# Tuning a nanobody against an MmcQ/YjbR family protein

The nanobody covered a largely helical surface of an MmcQ/YjbR family DNA-binding protein, where acidic side chains bordered a small hydrophobic patch. All structures were computed, and each outcome reflects a predicted score for the interface, with nothing measured.

Target: MSDPATARRLAASLPEAEDQSEPESLAIRLRGKLFAWSYLERVDGTGPRVPQLDVLAVQCAHEEKEALISARPDAFFTTEHYRGYPAVLVRLAEIDDDELRTLLVAAWRMRATKTMARQYADELD

Starting nanobody: QVQLVESGGGLVQAGGSLRLSCAASGFTVSKASVYWYRQAPGKEREWVAAIRRSKGKPEYADSVKGRFTISRDNAKNTVYLQMNSLKPEDTAVYYCYVIRAKFYWGQGTQVTVSA

This is the structural model for those sequences.
Amino acid sequence: MSDPATARRLAASLPEAEDQSEPESLAIRLRGKLFAWSYLERVDGTGPRVPQLDVLAVQCAHEEKEALISARPDAFFTTEHYRGYPAVLVRLAEIDDDELRTLLVAAWRMRATKTMARQYADELD
Amino acid sequence: QVQLVESGGGLVQAGGSLRLSCAASGFTVSKASVYWYRQAPGKEREWVAAIRRSKGKPEYADSVKGRFTISRDNAKNTVYLQMNSLKPEDTAVYYCYVIRAKFYWGQGTQVTVSA
């Protein structure tokens, strides 16, 4: 079982990660692009967005996103707004830290150059 | 190419035992997080047991604690689930799930426990 503080620590600890989080809103970037961030939800599509600190959005390839949701719908989901976007929504209380780290490293790799991925391969194993 | 192949399932009477195996190829299970999940007909897949890389010791769902034992044999690159004192409610397809650099699921092995 994970939580927002653990998610921030794990994401921010990845090589060259840029932690731009605020107390109630996670935002972690690599090379200026988000790879992990707090999910903001509109309840009815017209209301204000409300932070969901217990839900993390993580950059994720479409095929992997579909596989995760199919296998573990208790932990992974998407919304209408995210349907075509390469990110999966994660209920932090429903996954462990090993699972979360694996997702974050994969998201990091989507933002990394080939040189960076090679340079840090041993550290990220 | 990466494969996880479960085996050891079958039909057994209540009170009996089975040992499930999950043989990995294309990657090593050493330093991996390893899990067993199961899915009964009409139900969602549920967690059964784990050896997490970060903690290293076995963990079990309450419903199987004391009856099931997860283990890892790094030399054979294989994960096991020893299932004792089996009950009809343990009937399910059992899947191994392994995390190293990516998430890997096996194809599943059927366990059927008759009354």

Numbering runs sequentially along each chain, without an antibody scheme. Mutations are always in the nanobody, and target residues are marked as such.

## Step 1

Y35W, Y97F and I99Y replaced CDR1 Tyr35, hydrogen-bonded to target Asp96, and CDR3 Tyr97 and Ile99, both touching target Glu99. The variant scored far below the start. No reliable pose emerged; lost hydroxyls or added bulk could have been responsible.

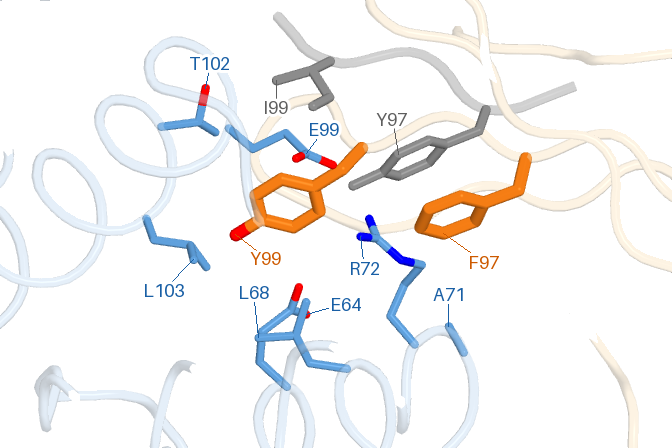
I99Y and Y97F near target Arg72, Glu99 and Thr102, with old side chains gray, new ones orange and target residues blue. Here and below, any dashes link polar atoms that lie close in one sampled model; the text follows the consensus of the predictions, so the two can differ.

## Step 2

A101S changed a CDR3 alanine that grazed target Thr102 and Arg109. This was expected to be a stronger binder and became the running best. Serine grazed the same residues, so the contacts left the gain unexplained.

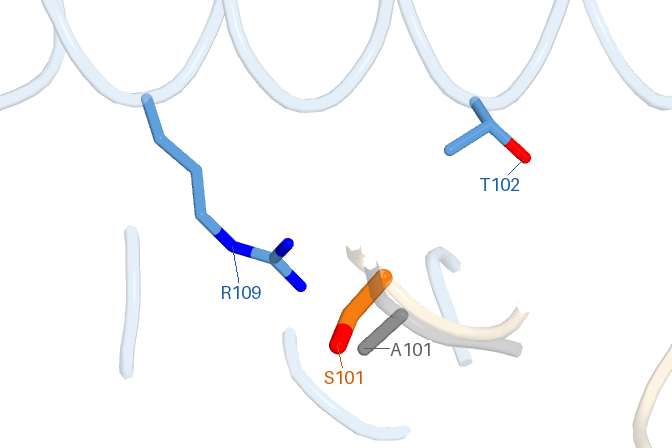
A101S beside target Thr102 and Arg109.

## Step 3

K102S shortened a CDR3 lysine that only brushed target Thr102. It scored about level with the running best and was not kept. Serine added faint contact with target Glu64, suggesting that neither side chain mattered much in this pose.

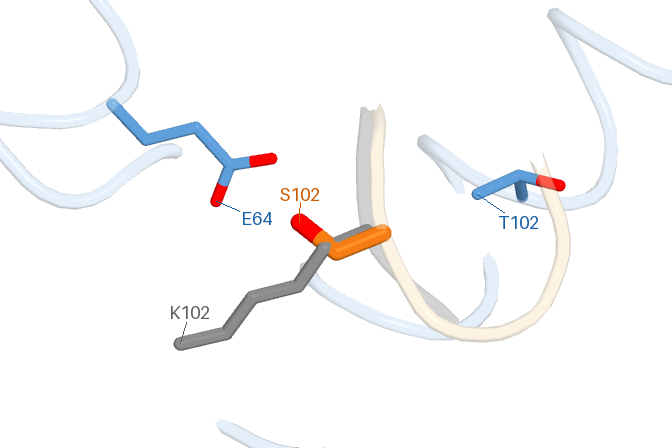
K102S with target Glu64 and Thr102.

## Step 4

S33K, I99T, S101Q and F103R came together. CDR1 Ser33 had hydrogen-bonded to target Asp98, Ile99 and Phe103 had packed against target Thr102, and Ser101 was peripheral. A much weaker binder was expected. The pose was uncertain, perhaps because polar groups replaced the nonpolar cover near target Leu68 and Leu103.

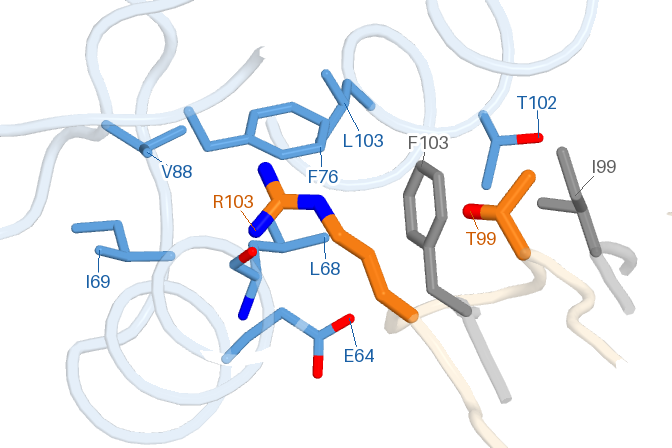
F103R and I99T laid onto the earlier pose, near target Leu68, Phe76 and Leu103.

## Step 5

R52F and Y97R removed a CDR2 salt bridge to target Asp96 and a hydrogen bond to target Glu99, while S101A undid step 2. The score fell far below the running best. No pose was dependable; phenylalanine cannot pair with a carboxylate, but the blame could not be apportioned.

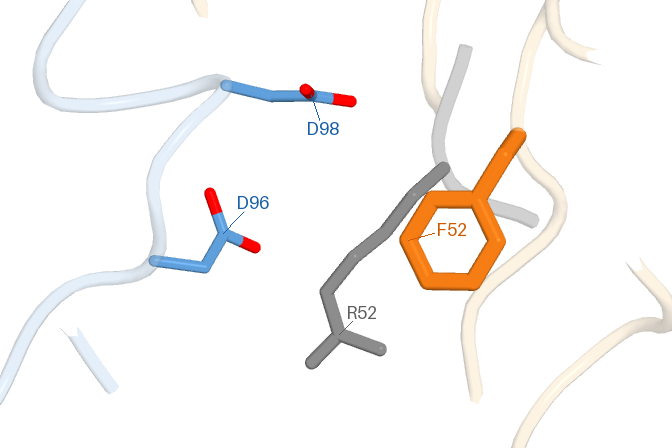
R52F laid onto the earlier pose, beside target Asp96 and Asp98.

## Step 6

V34M altered a CDR1 valine with no lasting target contact. It scored far below the running best. The complex could not be modelled reliably. This position usually faces the nanobody's core, so methionine may have disturbed the neighbouring binding residues.

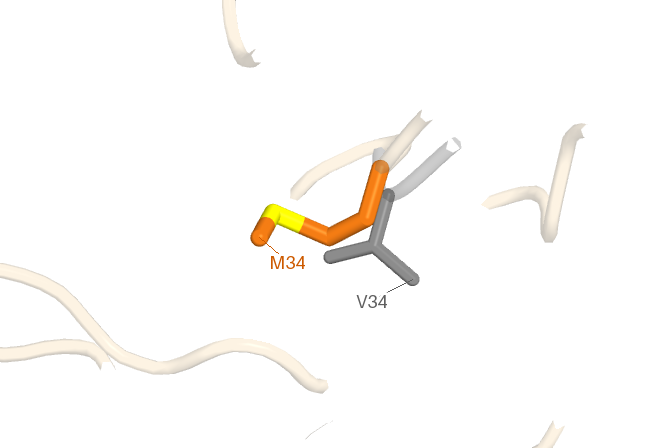
V34M, with no target residue close enough to draw.

## Step 7

Y97H, I99T and S101G changed two CDR3 residues resting on target Glu99, plus the peripheral serine. The result was expected to be a much weaker binder. His97 kept the hydrogen bond and framework Tyr37 gained one to target Glu99, but neither His97 nor Thr99 packed against it. The smaller side chains probably fitted too loosely.

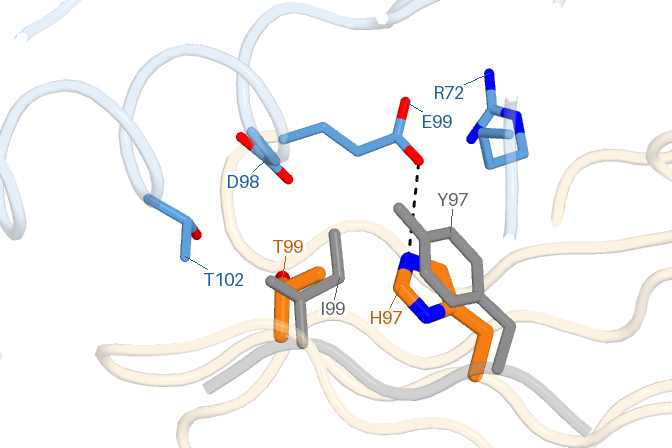
I99T and Y97H near target Arg72, Glu99 and Thr102.

## Step 8

R52K, K102S and F103A replaced the arginine paired with target Asp96, the lysine brushing target Thr102, and the phenylalanine on target Leu68, Glu99, Thr102 and Leu103. The trio scored above the running best and replaced it.

The pose shifted. Lys52 kept the salt bridge, Ser102 hydrogen-bonded to the backbone of target Glu64, and Ala103 packed only on target Leu68. Tyr97 took over from Tyr37 at target Arg72, while Ile99 now reached target Leu68, Phe76 and Leu103. Removing the ring may have let CDR3 settle differently, though no mutation could be credited alone.

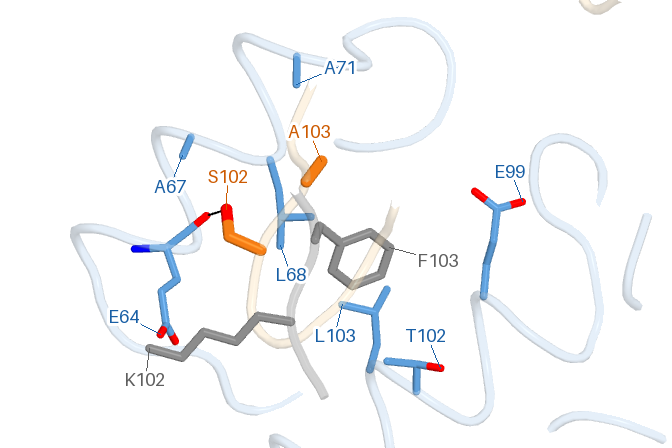
F103A and K102S near target Glu64, Leu68 and Leu103.

## Step 9

K31H, S54N, Y97D and S101H each altered a polar contact: CDR1 Lys31 with target Asp125, CDR2 Ser54 with target Asp98, Tyr97 with target Arg72 and Glu99, and Ser101 with target Glu64. This combination scored far below the running best. It gave no trustworthy pose, and aspartate near target Glu99 was one plausible liability.

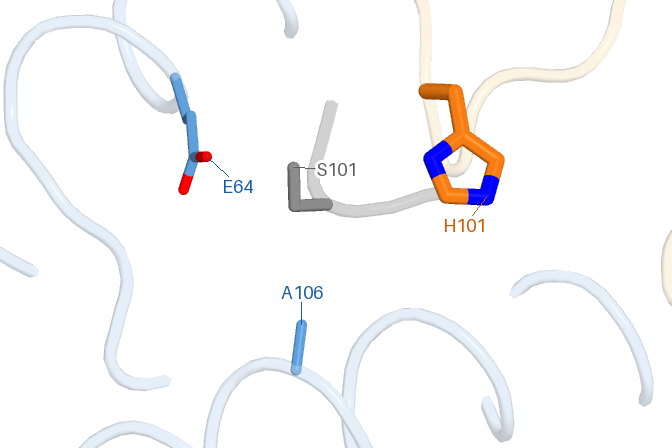
S101H laid onto the earlier pose, with target Glu64 and Ala106.

## Step 10

K52L, S54D and Y97F replaced the partners of target Asp96, Asp98 and the Arg72/Glu99 pair, respectively. A far weaker binder was expected. The docking became uncertain, plausibly because CDR2 lost a positive charge and gained a negative one opposite target aspartates.

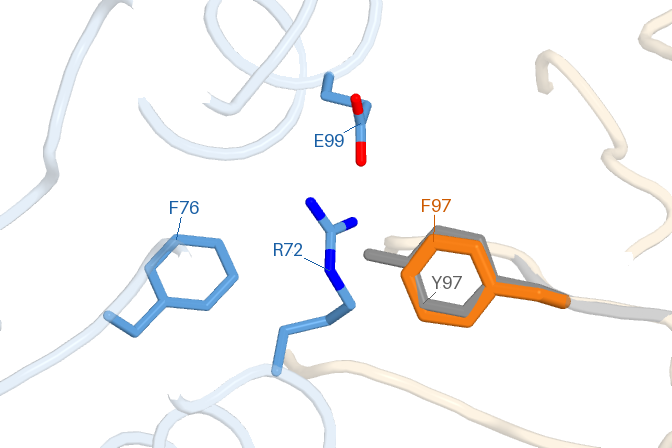
Y97F laid onto the earlier pose, among target Arg72, Phe76 and Glu99.

## Step 11

S33H, S101F and S102V exchanged serines that hydrogen-bonded to target Asp98 (Ser33) and Glu64 (the CDR3 pair). The variant scored well below the running best. All three replacements packed without hydrogen-bonding, and Ser54 lost target Asp98, although Lys52 gained a salt bridge to it. Packing apparently made a poor substitute at these polar sites.

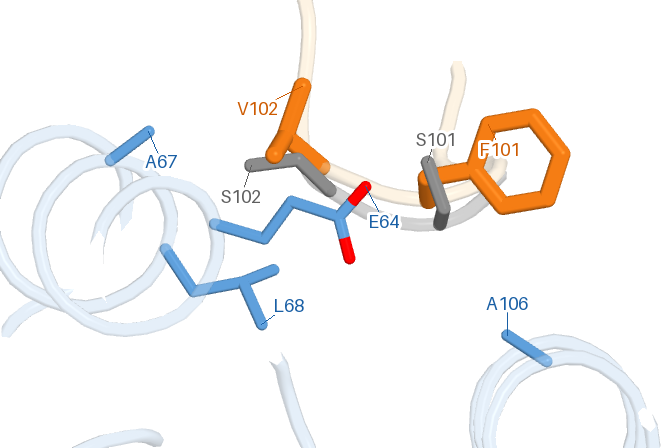
S101F and S102V near target Glu64, Ala67 and Ala106.

## Step 12

Y35G, Y97S, I99V and S102T changed the tyrosines bonded to target Asp96 and Arg72, the isoleucine on the hydrophobic patch, and a serine against target Glu64. The design was expected to be a much weaker binder. No convincing pose remained, probably because so much contact surface had gone.

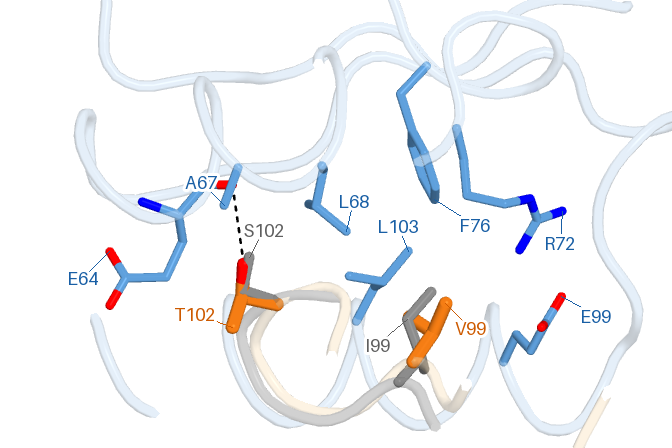
I99V and S102T near target Glu64, Leu68 and Phe76.

## Step 13

I99N, R100T, S101N and S102N rewrote CDR3 at the patch-covering isoleucine, an arginine grazing target Thr102 and Leu103, and the serines on target Glu64. Its score landed far below the running best. Asn99 hydrogen-bonded to target Glu99 but left the patch, and the other asparagines made only faint contact. An amide likely suited the nonpolar site poorly.

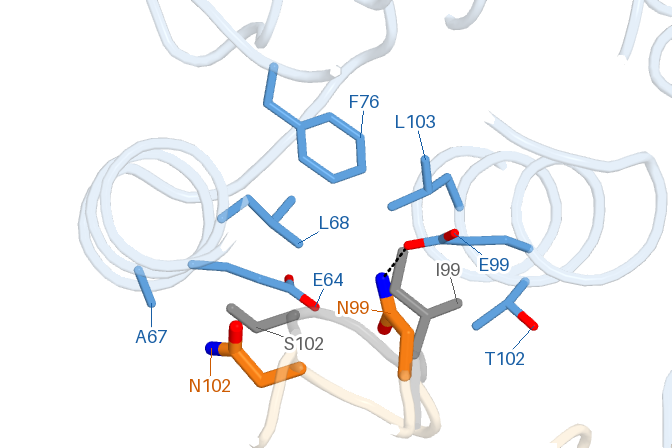
I99N and S102N near target Glu64, Phe76 and Glu99.

## Step 14

S33K, K55E, P58T and I99L changed the serine bonded to target Asp98, two CDR2 residues without steady contacts, and the isoleucine on the patch. This variant was expected to be a stronger binder, and all four mutations were carried forward.

Lys33 formed salt bridges with target Asp96 and Asp98, Lys52 switched from the former to the latter, and Ser54 let go. Leu99 covered the patch except target Leu68, while Glu55 and Thr58 stayed clear. Better charge pairing was a plausible reason, but S33K was never isolated and had also appeared in step 4's poorly scoring set.

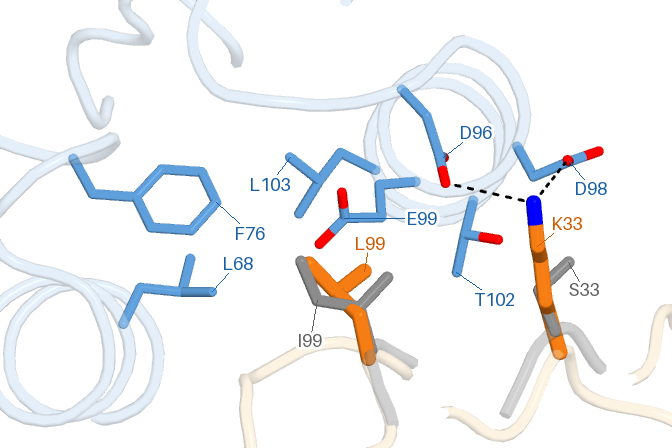
I99L and S33K with target Phe76, Asp96, Asp98 and Leu103.

## Step 15

Y97F alone removed the hydroxyl that bonded to target Arg72 and Glu99. It scored far below the running best. Phe97 packed on target Ala71 instead, Lys33 lost target Asp98, and Tyr35 moved its hydrogen bond from target Asp96 to Glu99. The hydroxyl seemed to hold the interface in register, consistent with the poor showing of every variant lacking Tyr97.

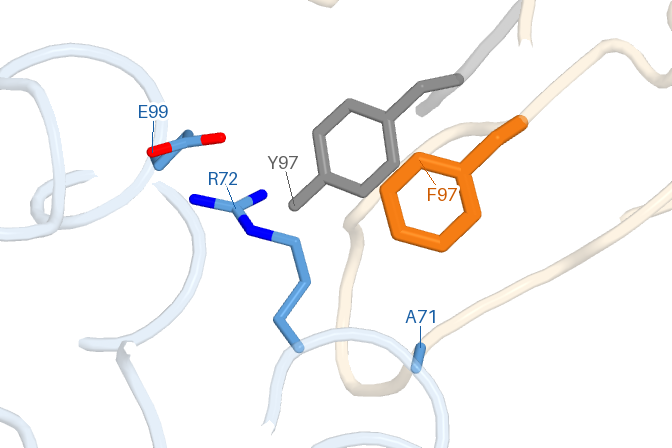
Y97F beside target Ala71, Arg72 and Glu99.

## Step 16

K33T, S54T, K57S and S101E replaced the lysine bridging target Asp96 and Asp98, two CDR2 residues off the interface, and a serine bonded to target Glu64. A far weaker binder was expected. Thr33 hydrogen-bonded to target Asp98 but could form no salt bridges, and Glu101 sat close to target Glu64, probably repelling it.

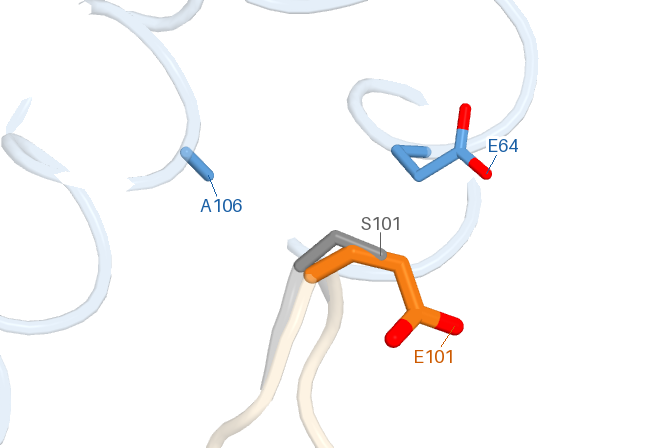
S101E with target Glu64 and Ala106.

## Step 17

K33T, S54T and K57S returned, now with S101L replacing the serine bonded to target Glu64. This scored below the running best, though less severely than step 16. Leu101 made only glancing contact, and Ser102 lost its hold on target Glu64. The two variants differed only at position 101, so glutamate was the costlier choice, presumably through its charge.

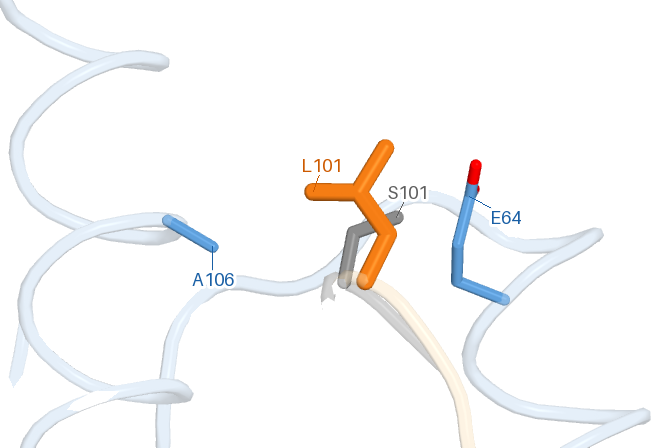
S101L with target Glu64 and Ala106.

## Step 18

K33T, S101E and S102T changed the bridging lysine and both serines against target Glu64. They scored far below the running best. Thr102 kept hydrogen bonds to the backbone of target Glu64 and Leu68, so the lost salt bridges and Glu101's like-charge contact were likelier causes.

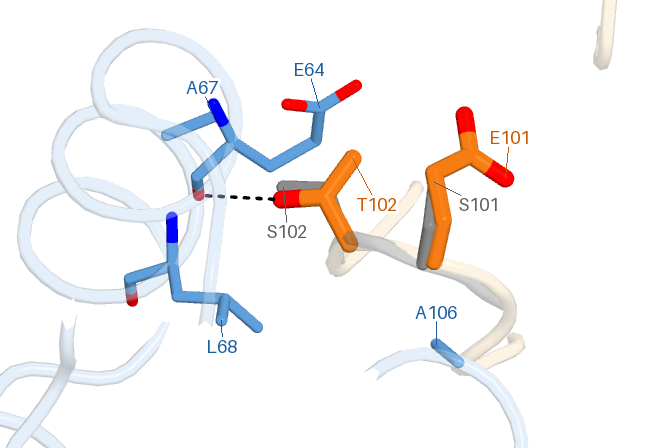
S102T and S101E near target Glu64, Ala67 and Leu68.

## Step 19

K33R, R100L and S102F replaced the bridging lysine, the arginine grazing target Thr102 and Leu103, and the serine bonded to the target's backbone. This was expected to be a much weaker binder. The pose was unreliable; phenylalanine may have crowded the helix, but the mutations could not be separated.

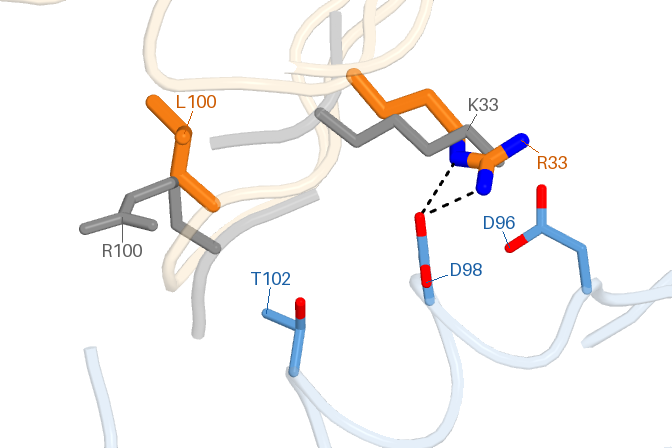
K33R and R100L near target Asp96, Asp98 and Thr102.

## What this target wants from a binder

The overall best came from step 14, carrying S33K, R52K, K55E, P58T, I99L, A101S, K102S and F103A. It scored far above the start, with a confidently predicted interface.

Final nanobody: QVQLVESGGGLVQAGGSLRLSCAASGFTVSKAKVYWYRQAPGKEREWVAAIKRSEGKTEYADSVKGRFTISRDNAKNTVYLQMNSLKPEDTAVYYCYVLRSSAYWGQGTQVTVSA

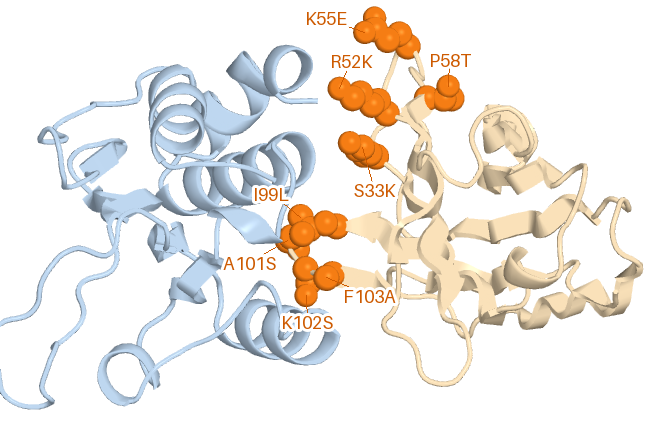
The final complex, target pale blue and nanobody pale orange, with side chains differing from the start as orange spheres.

The predictions favored lysines at nanobody positions 31, 33 and 52, facing target Asp125, Asp96 and Asp98, with Tyr35 also bonding to target Asp96. The clearest single requirement was Tyr97, whose hydroxyl linked target Arg72 and Glu99. Position 99 suited leucine or isoleucine over target Phe76 and Leu103. Serines at 101 and 102 fitted against target Glu64, alongside a small residue at 103, while framework Trp105 rested on target Ala71.

The predictions disfavored removing the Tyr97 hydroxyl, placing glutamate at 101 and putting methionine at 34. Polar residues at 99 and bulky replacements for the CDR3 serines also fared badly, though only in combination with other mutations.